The nanobody covered a patch of helices, loops and strands on 50S ribosomal protein L18e from a Nitrososphaeria archaeon. This surface mixed charged side chains with prolines, glycines and a few hydrophobic residues.

Target sequence: MQSGVRKMRRKMEKYRHLIRTVSRLSKEENFWEVIANNLQTPRRRRRVVNLYELNRLTSPNDRVIVLGKLLGTGVLKHPLTIVAFDFSSKSYQKVKSIGGTPIFLEDFIKTKPSISGFKIIG

Starting nanobody: QVQLVESGGGLVQAGGSLRLSCAASGSTFSIYSMGWYRQAPGKERELVAAINIDVGGTYYADSVKGRFTISRDNAKNTVYLQMNSLKPEDTAVYYCAANLKYTAERYWGQGTQVTVSS

Backbone model:
Amino acid sequence: MQSGVRKMRRKMEKYRHLIRTVSRLSKEENFWEVIANNLQTPRRRRRVVNLYELNRLTSPNDRVIVLGKLLGTGVLKHPLTIVAFDFSSKSYQKVKSIGGTPIFLEDFIKTKPSISGFKIIG
Amino acid sequence: QVQLVESGGGLVQAGGSLRLSCAASGSTFSIYSMGWYRQAPGKERELVAAINIDVGGTYYADSVKGRFTISRDNAKNTVYLQMNSLKPEDTAVYYCAANLKYTAERYWGQGTQVTVSS
């Protein structure tokens, strides 16, 4: 009980910080507005993307933003630079194993990045 | 900021070999993957090989599988492309690229010419 409540509080604080940061960025670029709206979607309605779907929708070394969690189901046959809200352990390792670059959104936003040229999936 | 310097290009007979090098300098701590692209006249730049710096996972385009090998020297922030059994259709300018982890930025070298004569 006490461990679960503490974990829930940390998750909520991290999530609120992420929403606040993305909302600030959305005033500078319209793409961030789309991301901010997706972050505020209830968890049960958030998109879940697997590697099979991602592989079909992308080309080698595309830069993509996954609006949700990337699951390791399927095969990714080419490298991608992938920014996602979250990764399963399996998806994270599979992306690296094909020469790709998995990035958590929370790390990506710390540098106030431009998302020009990214594909949005989810 | 990252700078990439390619070397090792040149003129070679069909069936021959070349080894390209790409040395990275500057803020290299953020480099998470590197790769080789090529661009022939009148064609779009295509990825031919890539490597993840963390775990060493690799990728090869179908047109070069079994002939090209990407590798790295961890001590020197350098990646190599060993190109064997070269064909005239491999003639292109070869570009090294580096992908940064946090910003997802991609940096390019100036390119090195590879010409394969029949």

Residues are numbered sequentially along each chain, without an antibody numbering scheme. The nanobody's CDR1 lay against the target's Lys96, Thr101 and Pro102. CDR2 reached from Lys96 to the loop at Lys77 to Pro79, CDR3 met the helix carrying Asp107 and Thr111, and the framework sat beside Pro60 and Asn61.

All structures and effects on binding were computed with a model, and none was measured. Each round changed the nanobody and compared it with the reference, the best design up to then.

## Round 1: Tyr102Phe/Arg106Lys

In CDR3, Tyr102 rested against the target's Asp107, while Arg106 lay along Asn61 and hydrogen-bonded to its backbone. The pair was predicted to destabilize the complex greatly. Phe102 still met Asp107, but Lys106 only grazed Asn61. Lysine may have been a poor substitute for arginine's broad hydrogen-bonding tip, although the missing tyrosine hydroxyl could also have mattered.

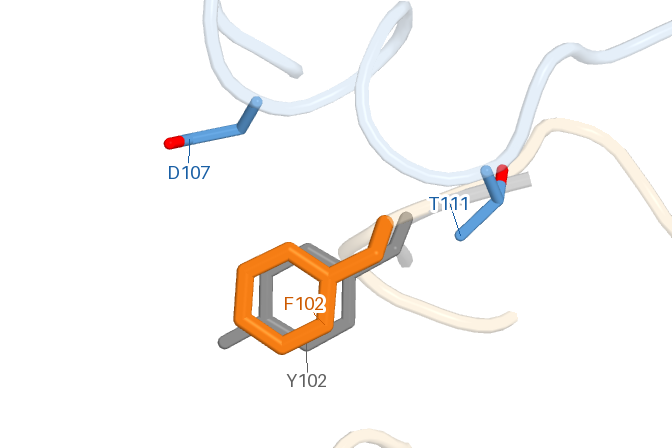
Tyr102Phe is shown beside Asp107 and Thr111, with the old side chain gray, the new one orange and target residues blue. Here and below, any dashes link polar atoms that lie close in one sampled model; a bond that most other predictions lack is treated as absent in the text.

## Round 2: Asn52Gln

Asn52 in CDR2 touched the target's Lys96 and Gly99 and hydrogen-bonded to the backbone of Gly100. Lengthening it gave a predicted loss. Glutamine kept both contacts but not the hydrogen bond, probably because the extra carbon misplaced its amide.

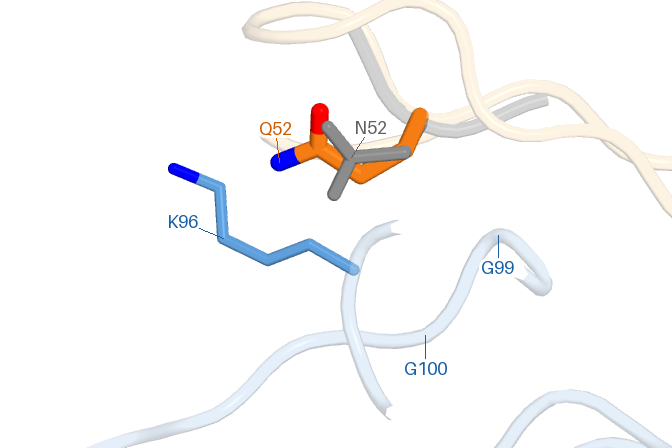
Asn52Gln is shown with the target's Lys96, Gly99 and Gly100.

## Round 3: Tyr32Trp/Tyr59Phe

Tyr32 in CDR1 leaned on the target's Lys96, Thr101 and Pro102, and Tyr59 in CDR2 covered Pro60, Lys77, His78 and Pro79. Predicted stability hardly moved, so the reference stayed. Trp32 gave up Lys96, while Phe59 traded Pro60 for Ile98. Both sites seemed to tolerate another aromatic ring, unless opposing effects cancelled.

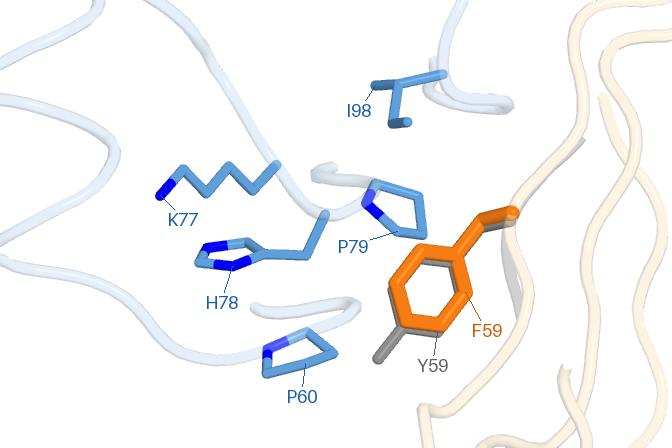
Tyr59Phe is shown among the target's Pro60, Lys77, His78, Pro79 and Ile98.

## Round 4: Thr103Ser

Thr103 in CDR3 sat against the target's Thr111. Removing its methyl group was predicted to stabilize the complex, and this design became the reference. Serine kept the same contact, so the cause was unclear; perhaps an unbranched residue let the loop settle more easily.

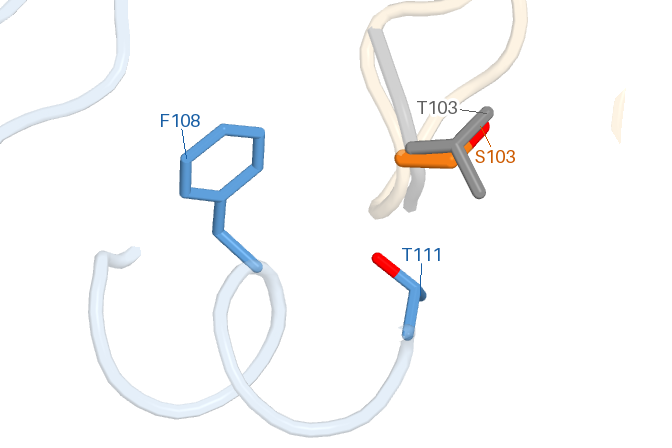
Thr103Ser is shown near the target's Phe108 and Thr111.

## Round 5: Tyr59Trp/Ala104Gly

In the new reference, Tyr59 touched the target's Pro60, Lys77, His78, Pro79 and Ile98. Ala104 in CDR3 met Phe108 and Phe118, and its backbone hydrogen-bonded to Arg63. The result was a predicted gain, and both changes were carried forward.

Trp59 kept the other four contacts and hydrogen-bonded to the backbone of Lys77. Gly104 held on to Arg63 but left the phenylalanines, and the nanobody's Tyr32 gained a hydrogen bond to the target's Tyr92. Tryptophan plausibly suited its site by offering both a broad face and an NH donor, but neither change was tested alone.

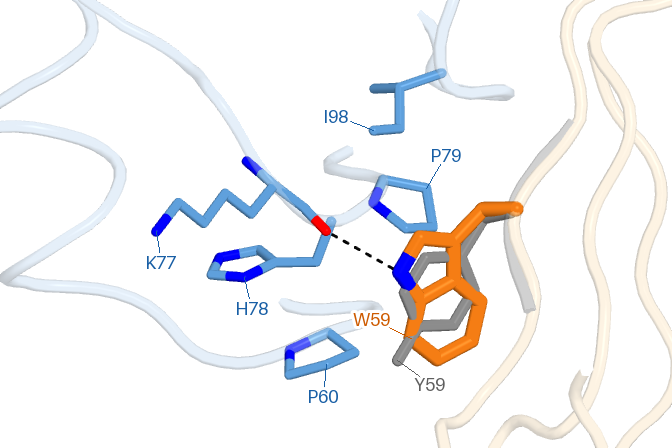
Tyr59Trp is shown among the target's Pro60, Lys77, His78, Pro79 and Ile98.

## Round 6: Ser33Asp/Asn52Val

Ser33 in CDR1 hydrogen-bonded to the target's Thr101, next to Asn52's bond with Gly100. A large predicted loss followed, and the model could not place the nanobody reliably. Valine's side chain cannot hydrogen-bond, and aspartate may have put a charge in a confined spot; either could have been responsible.

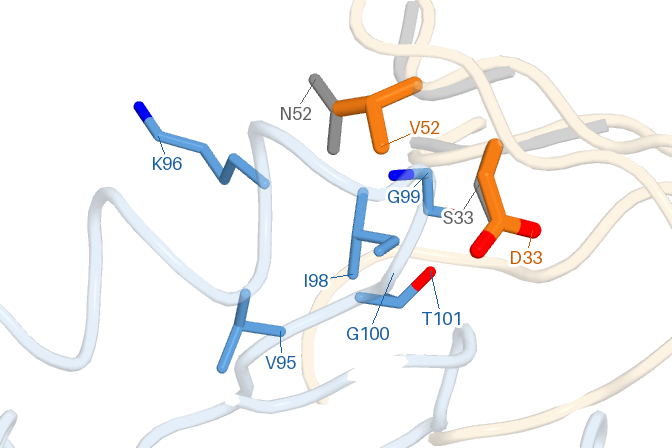
Ser33Asp/Asn52Val is laid onto the earlier design's pose, near the target's Lys96, Gly99, Gly100 and Thr101.

## Round 7: Tyr32Leu/Lys101Gly

Tyr32 now contacted the target's Tyr92, Lys96, Thr101 and Pro102, whereas the nanobody's Lys101 in CDR3 only brushed the target's Thr101. The pair was predicted to be about neutral and was not kept. Leu32 retained just Thr101, and Gly101 skimmed Ile103. The tyrosine's many contacts were apparently worth little, unless the glycine compensated.

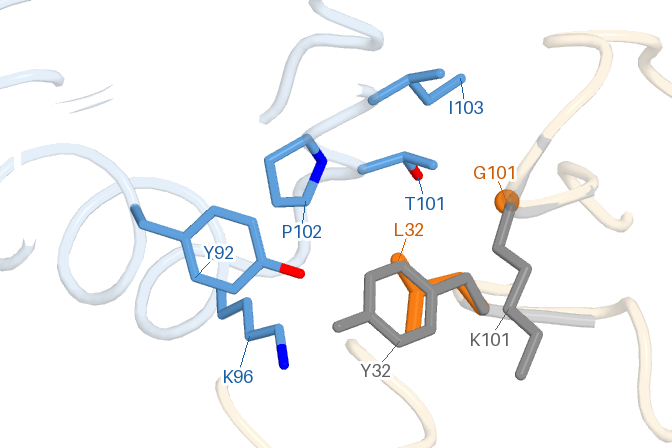
Tyr32Leu/Lys101Gly is shown with the target's Tyr92, Lys96, Thr101, Pro102 and Ile103.

## Round 8: Asp54Leu

Asp54 in CDR2 formed a salt bridge with the target's Lys96. Leucine was predicted to destabilize the complex severely. It found no lasting contact with the target, presumably because a hydrocarbon had nothing to offer the lysine's charged tip.

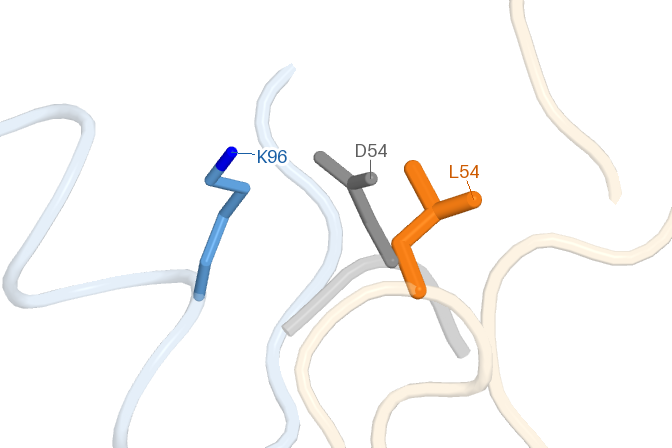
Asp54Leu is shown beside the target's Lys96.

## Round 9: Val55Pro

Next along CDR2, Val55 pressed against the same Lys96. This change brought a predicted loss. Proline scarcely reached the lysine, and other pairings disappeared: the nanobody's Asn52 with Lys96, Ala50 with Pro79, and Tyr32 with Tyr92. The rigid ring may have bent the loop and shifted the nanobody.

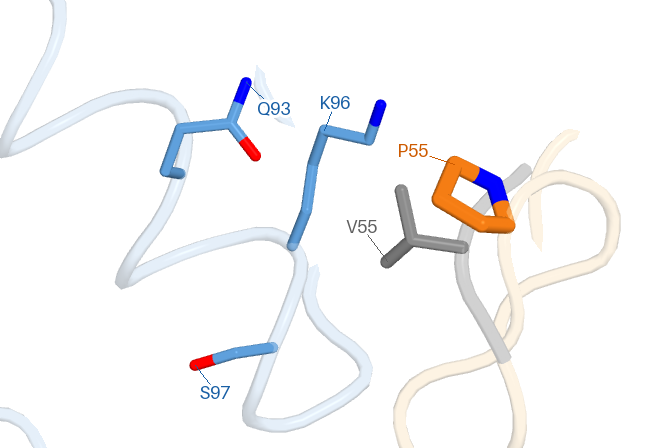
Val55Pro is shown near the target's Gln93, Lys96 and Ser97.

## Round 10: Asn52Met

Methionine replaced the asparagine that touched the target's Lys96 and Gly99 and bonded to Gly100. The predicted loss was large, and no trustworthy binding arrangement emerged. Like glutamine, methionine was probably too long, and it also lacked the amide.

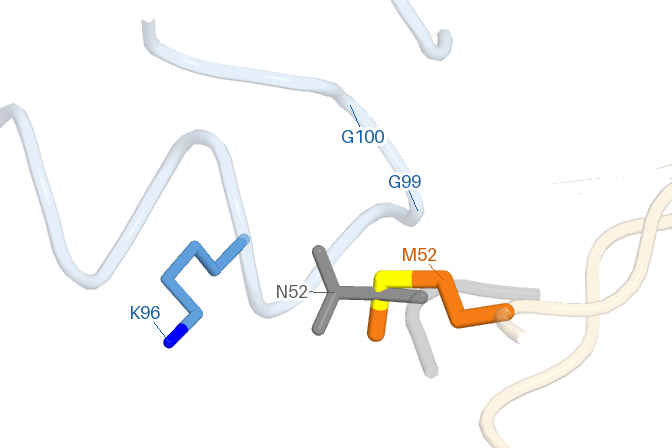
Asn52Met is shown with the target's Lys96, Gly99 and Gly100.

## Round 11: Asn52Tyr

Here an aromatic ring took over Asn52's place against the target's Gly99 and Gly100. It was predicted to destabilize the complex sharply, leaving the nanobody's position uncertain. Taken together, the variants suggested that this glycine loop needed a short, polar partner.

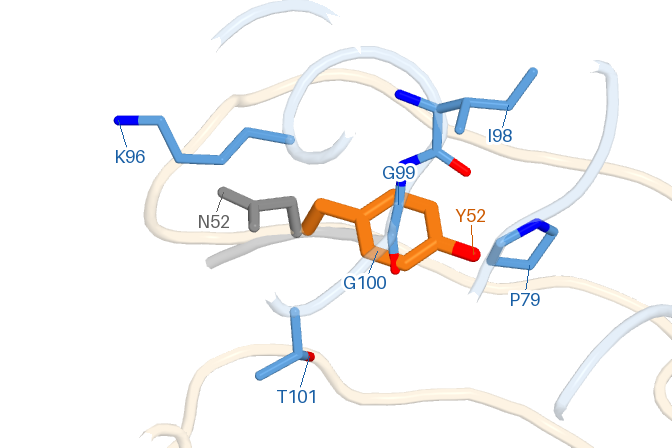
Asn52Tyr is laid onto the earlier design's pose, near the target's Lys96, Gly99, Gly100 and Thr101.

## Round 12: Gly57Ala/Tyr102Thr

Gly57 in CDR2 lightly touched the target from Lys96 to Gly99, and Tyr102 rested on Asp107. Together the changes produced a large predicted loss. Ala57 grazed only Ser97 and Gly99, and Thr102 met Asp107 and Thr111. Elsewhere, the nanobody's Ser33 and Tyr32 lost their hydrogen bonds, and Ala50 left Pro79. Crowding at 57 or removal of the ring at 102 could have unseated the interface.

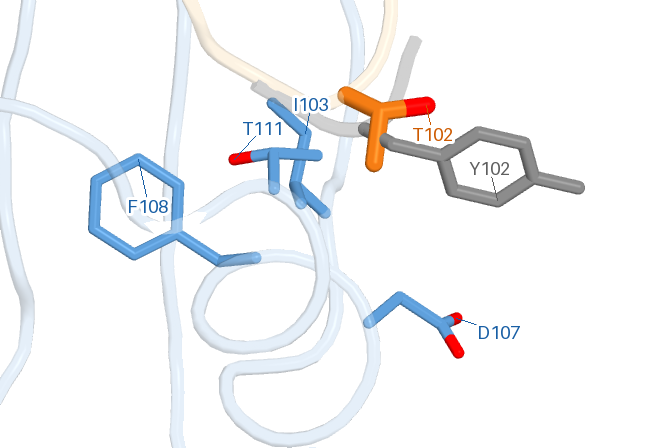
Tyr102Thr is shown with the target's Ile103, Asp107, Phe108 and Thr111.

## Round 13: Tyr102Trp

This time only Tyr102, against the target's Asp107, was changed. The prediction showed no real gain or loss, and tyrosine stayed. Tryptophan made the same contact, suggesting that there was room for a larger ring and that the hydroxyl itself was dispensable.

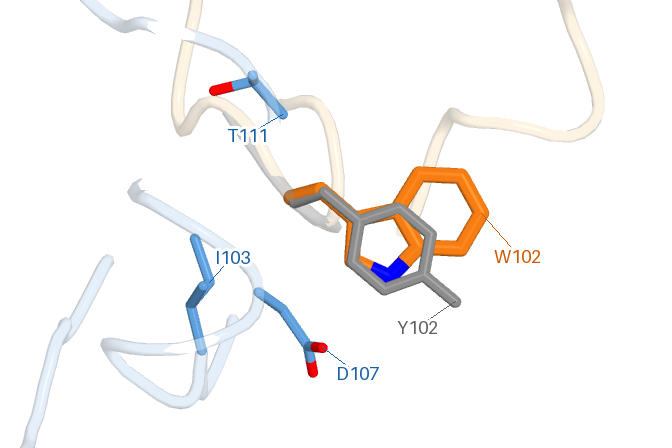
Tyr102Trp is shown with the target's Ile103, Asp107 and Thr111.

## Round 14: Ile51Leu

Ile51 in CDR2 had only a glancing contact with the target's Gly99. Its isomer left predicted stability essentially unchanged and was not adopted. Leucine was just as marginal a partner, as expected for a side chain that probably faced the nanobody's core.

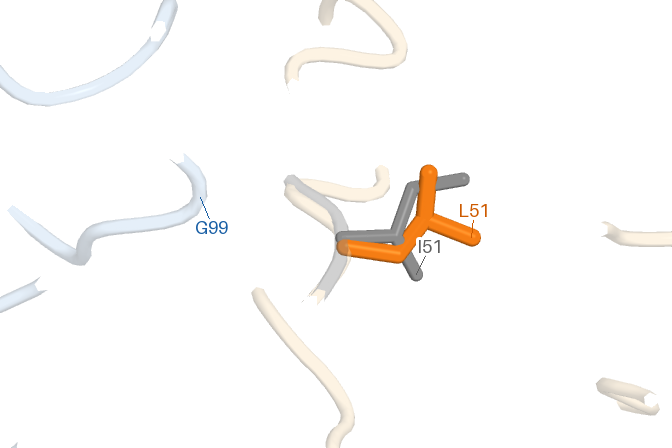
Ile51Leu is shown near the target's Gly99.

## Round 15: Tyr32Gly

This change removed the side chain that hydrogen-bonded to the target's Tyr92 and lay against Lys96, Thr101 and Pro102. It was predicted to stabilize the complex and became the reference. Gly32 merely brushed Thr101, so the contacts did not explain the gain. Since the tryptophan and leucine designs had been neutral, glycine's backbone freedom may have helped CDR1 settle.

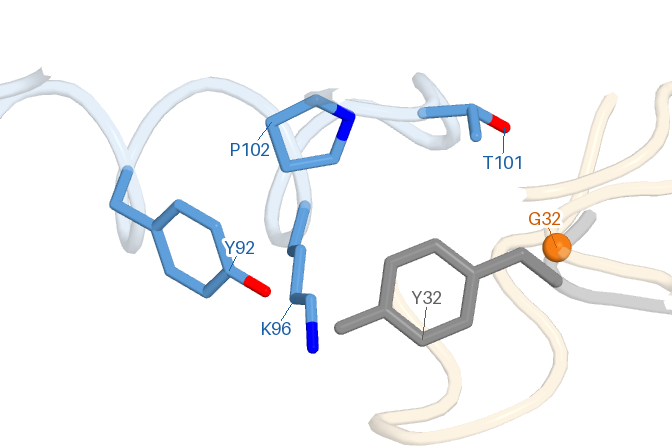
Tyr32Gly is shown with the target's Tyr92, Lys96, Thr101 and Pro102.

## Round 16: Thr58Asn

Thr58 in CDR2 skirted the target's Ser97, Ile98 and Gly99. Asparagine made no appreciable predicted difference, and the reference stood. Its backbone hydrogen-bonded to that of Ser97, but the salt bridge between the nanobody's Asp54 and the target's Lys96 was lost. The two effects may have offset each other.

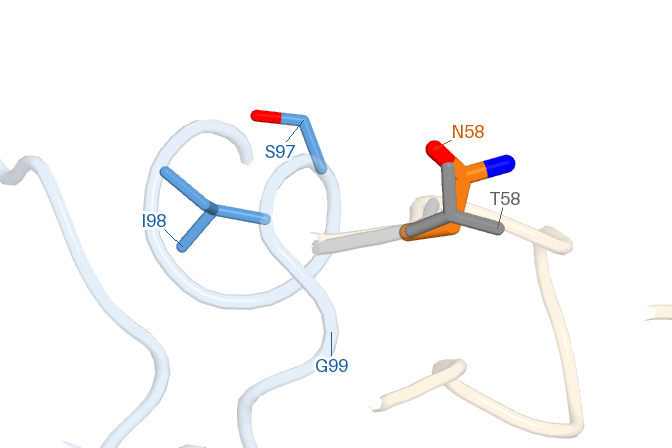
Thr58Asn is shown beside the target's Ser97, Ile98 and Gly99.

## The design and its target

The best design carried Tyr32Gly/Tyr59Trp/Thr103Ser/Ala104Gly. It showed a large predicted gain over the start, with a confidently modelled interface.

Final nanobody: QVQLVESGGGLVQAGGSLRLSCAASGSTFSIGSMGWYRQAPGKERELVAAINIDVGGTWYADSVKGRFTISRDNAKNTVYLQMNSLKPEDTAVYYCAANLKYSGERYWGQGTQVTVSS

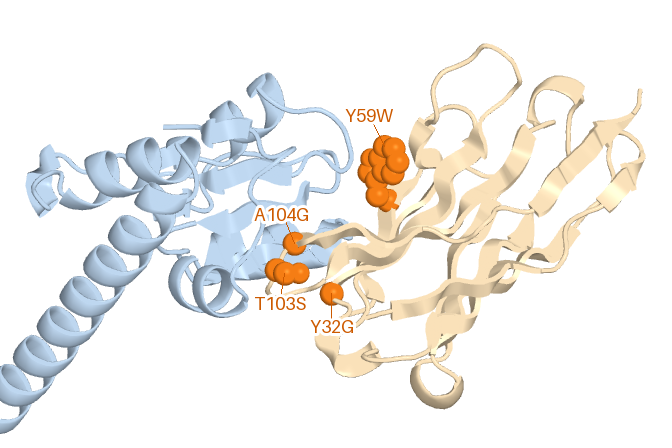
The final complex is shown with the target pale blue, the nanobody pale orange and the side chains that differ from the start as orange spheres.

The predictions favored an interface centered on CDR2: a short amide at Asn52 for the target's Gly100 backbone, with acidic Asp54 and hydrophobic Val55 attending to Lys96. Longer or nonpolar residues at 52, leucine at 54 and proline at 55 were the clearest things to avoid.

Around that center, they favored small residues at the nanobody's positions 32 and 103, and tryptophan at 59, over the target's Pro79 loop, together with glycine at 104. Position 102 accepted tyrosine or tryptophan against Asp107. Ser33, Gly57 and Arg106 seemed safest left alone, though each was changed only in a pair. The framework's Tyr37 and Leu47 met the target around Asn61 but went untested. Overall, the modelled surface rewarded well-placed polar groups and a close fit more than added bulk.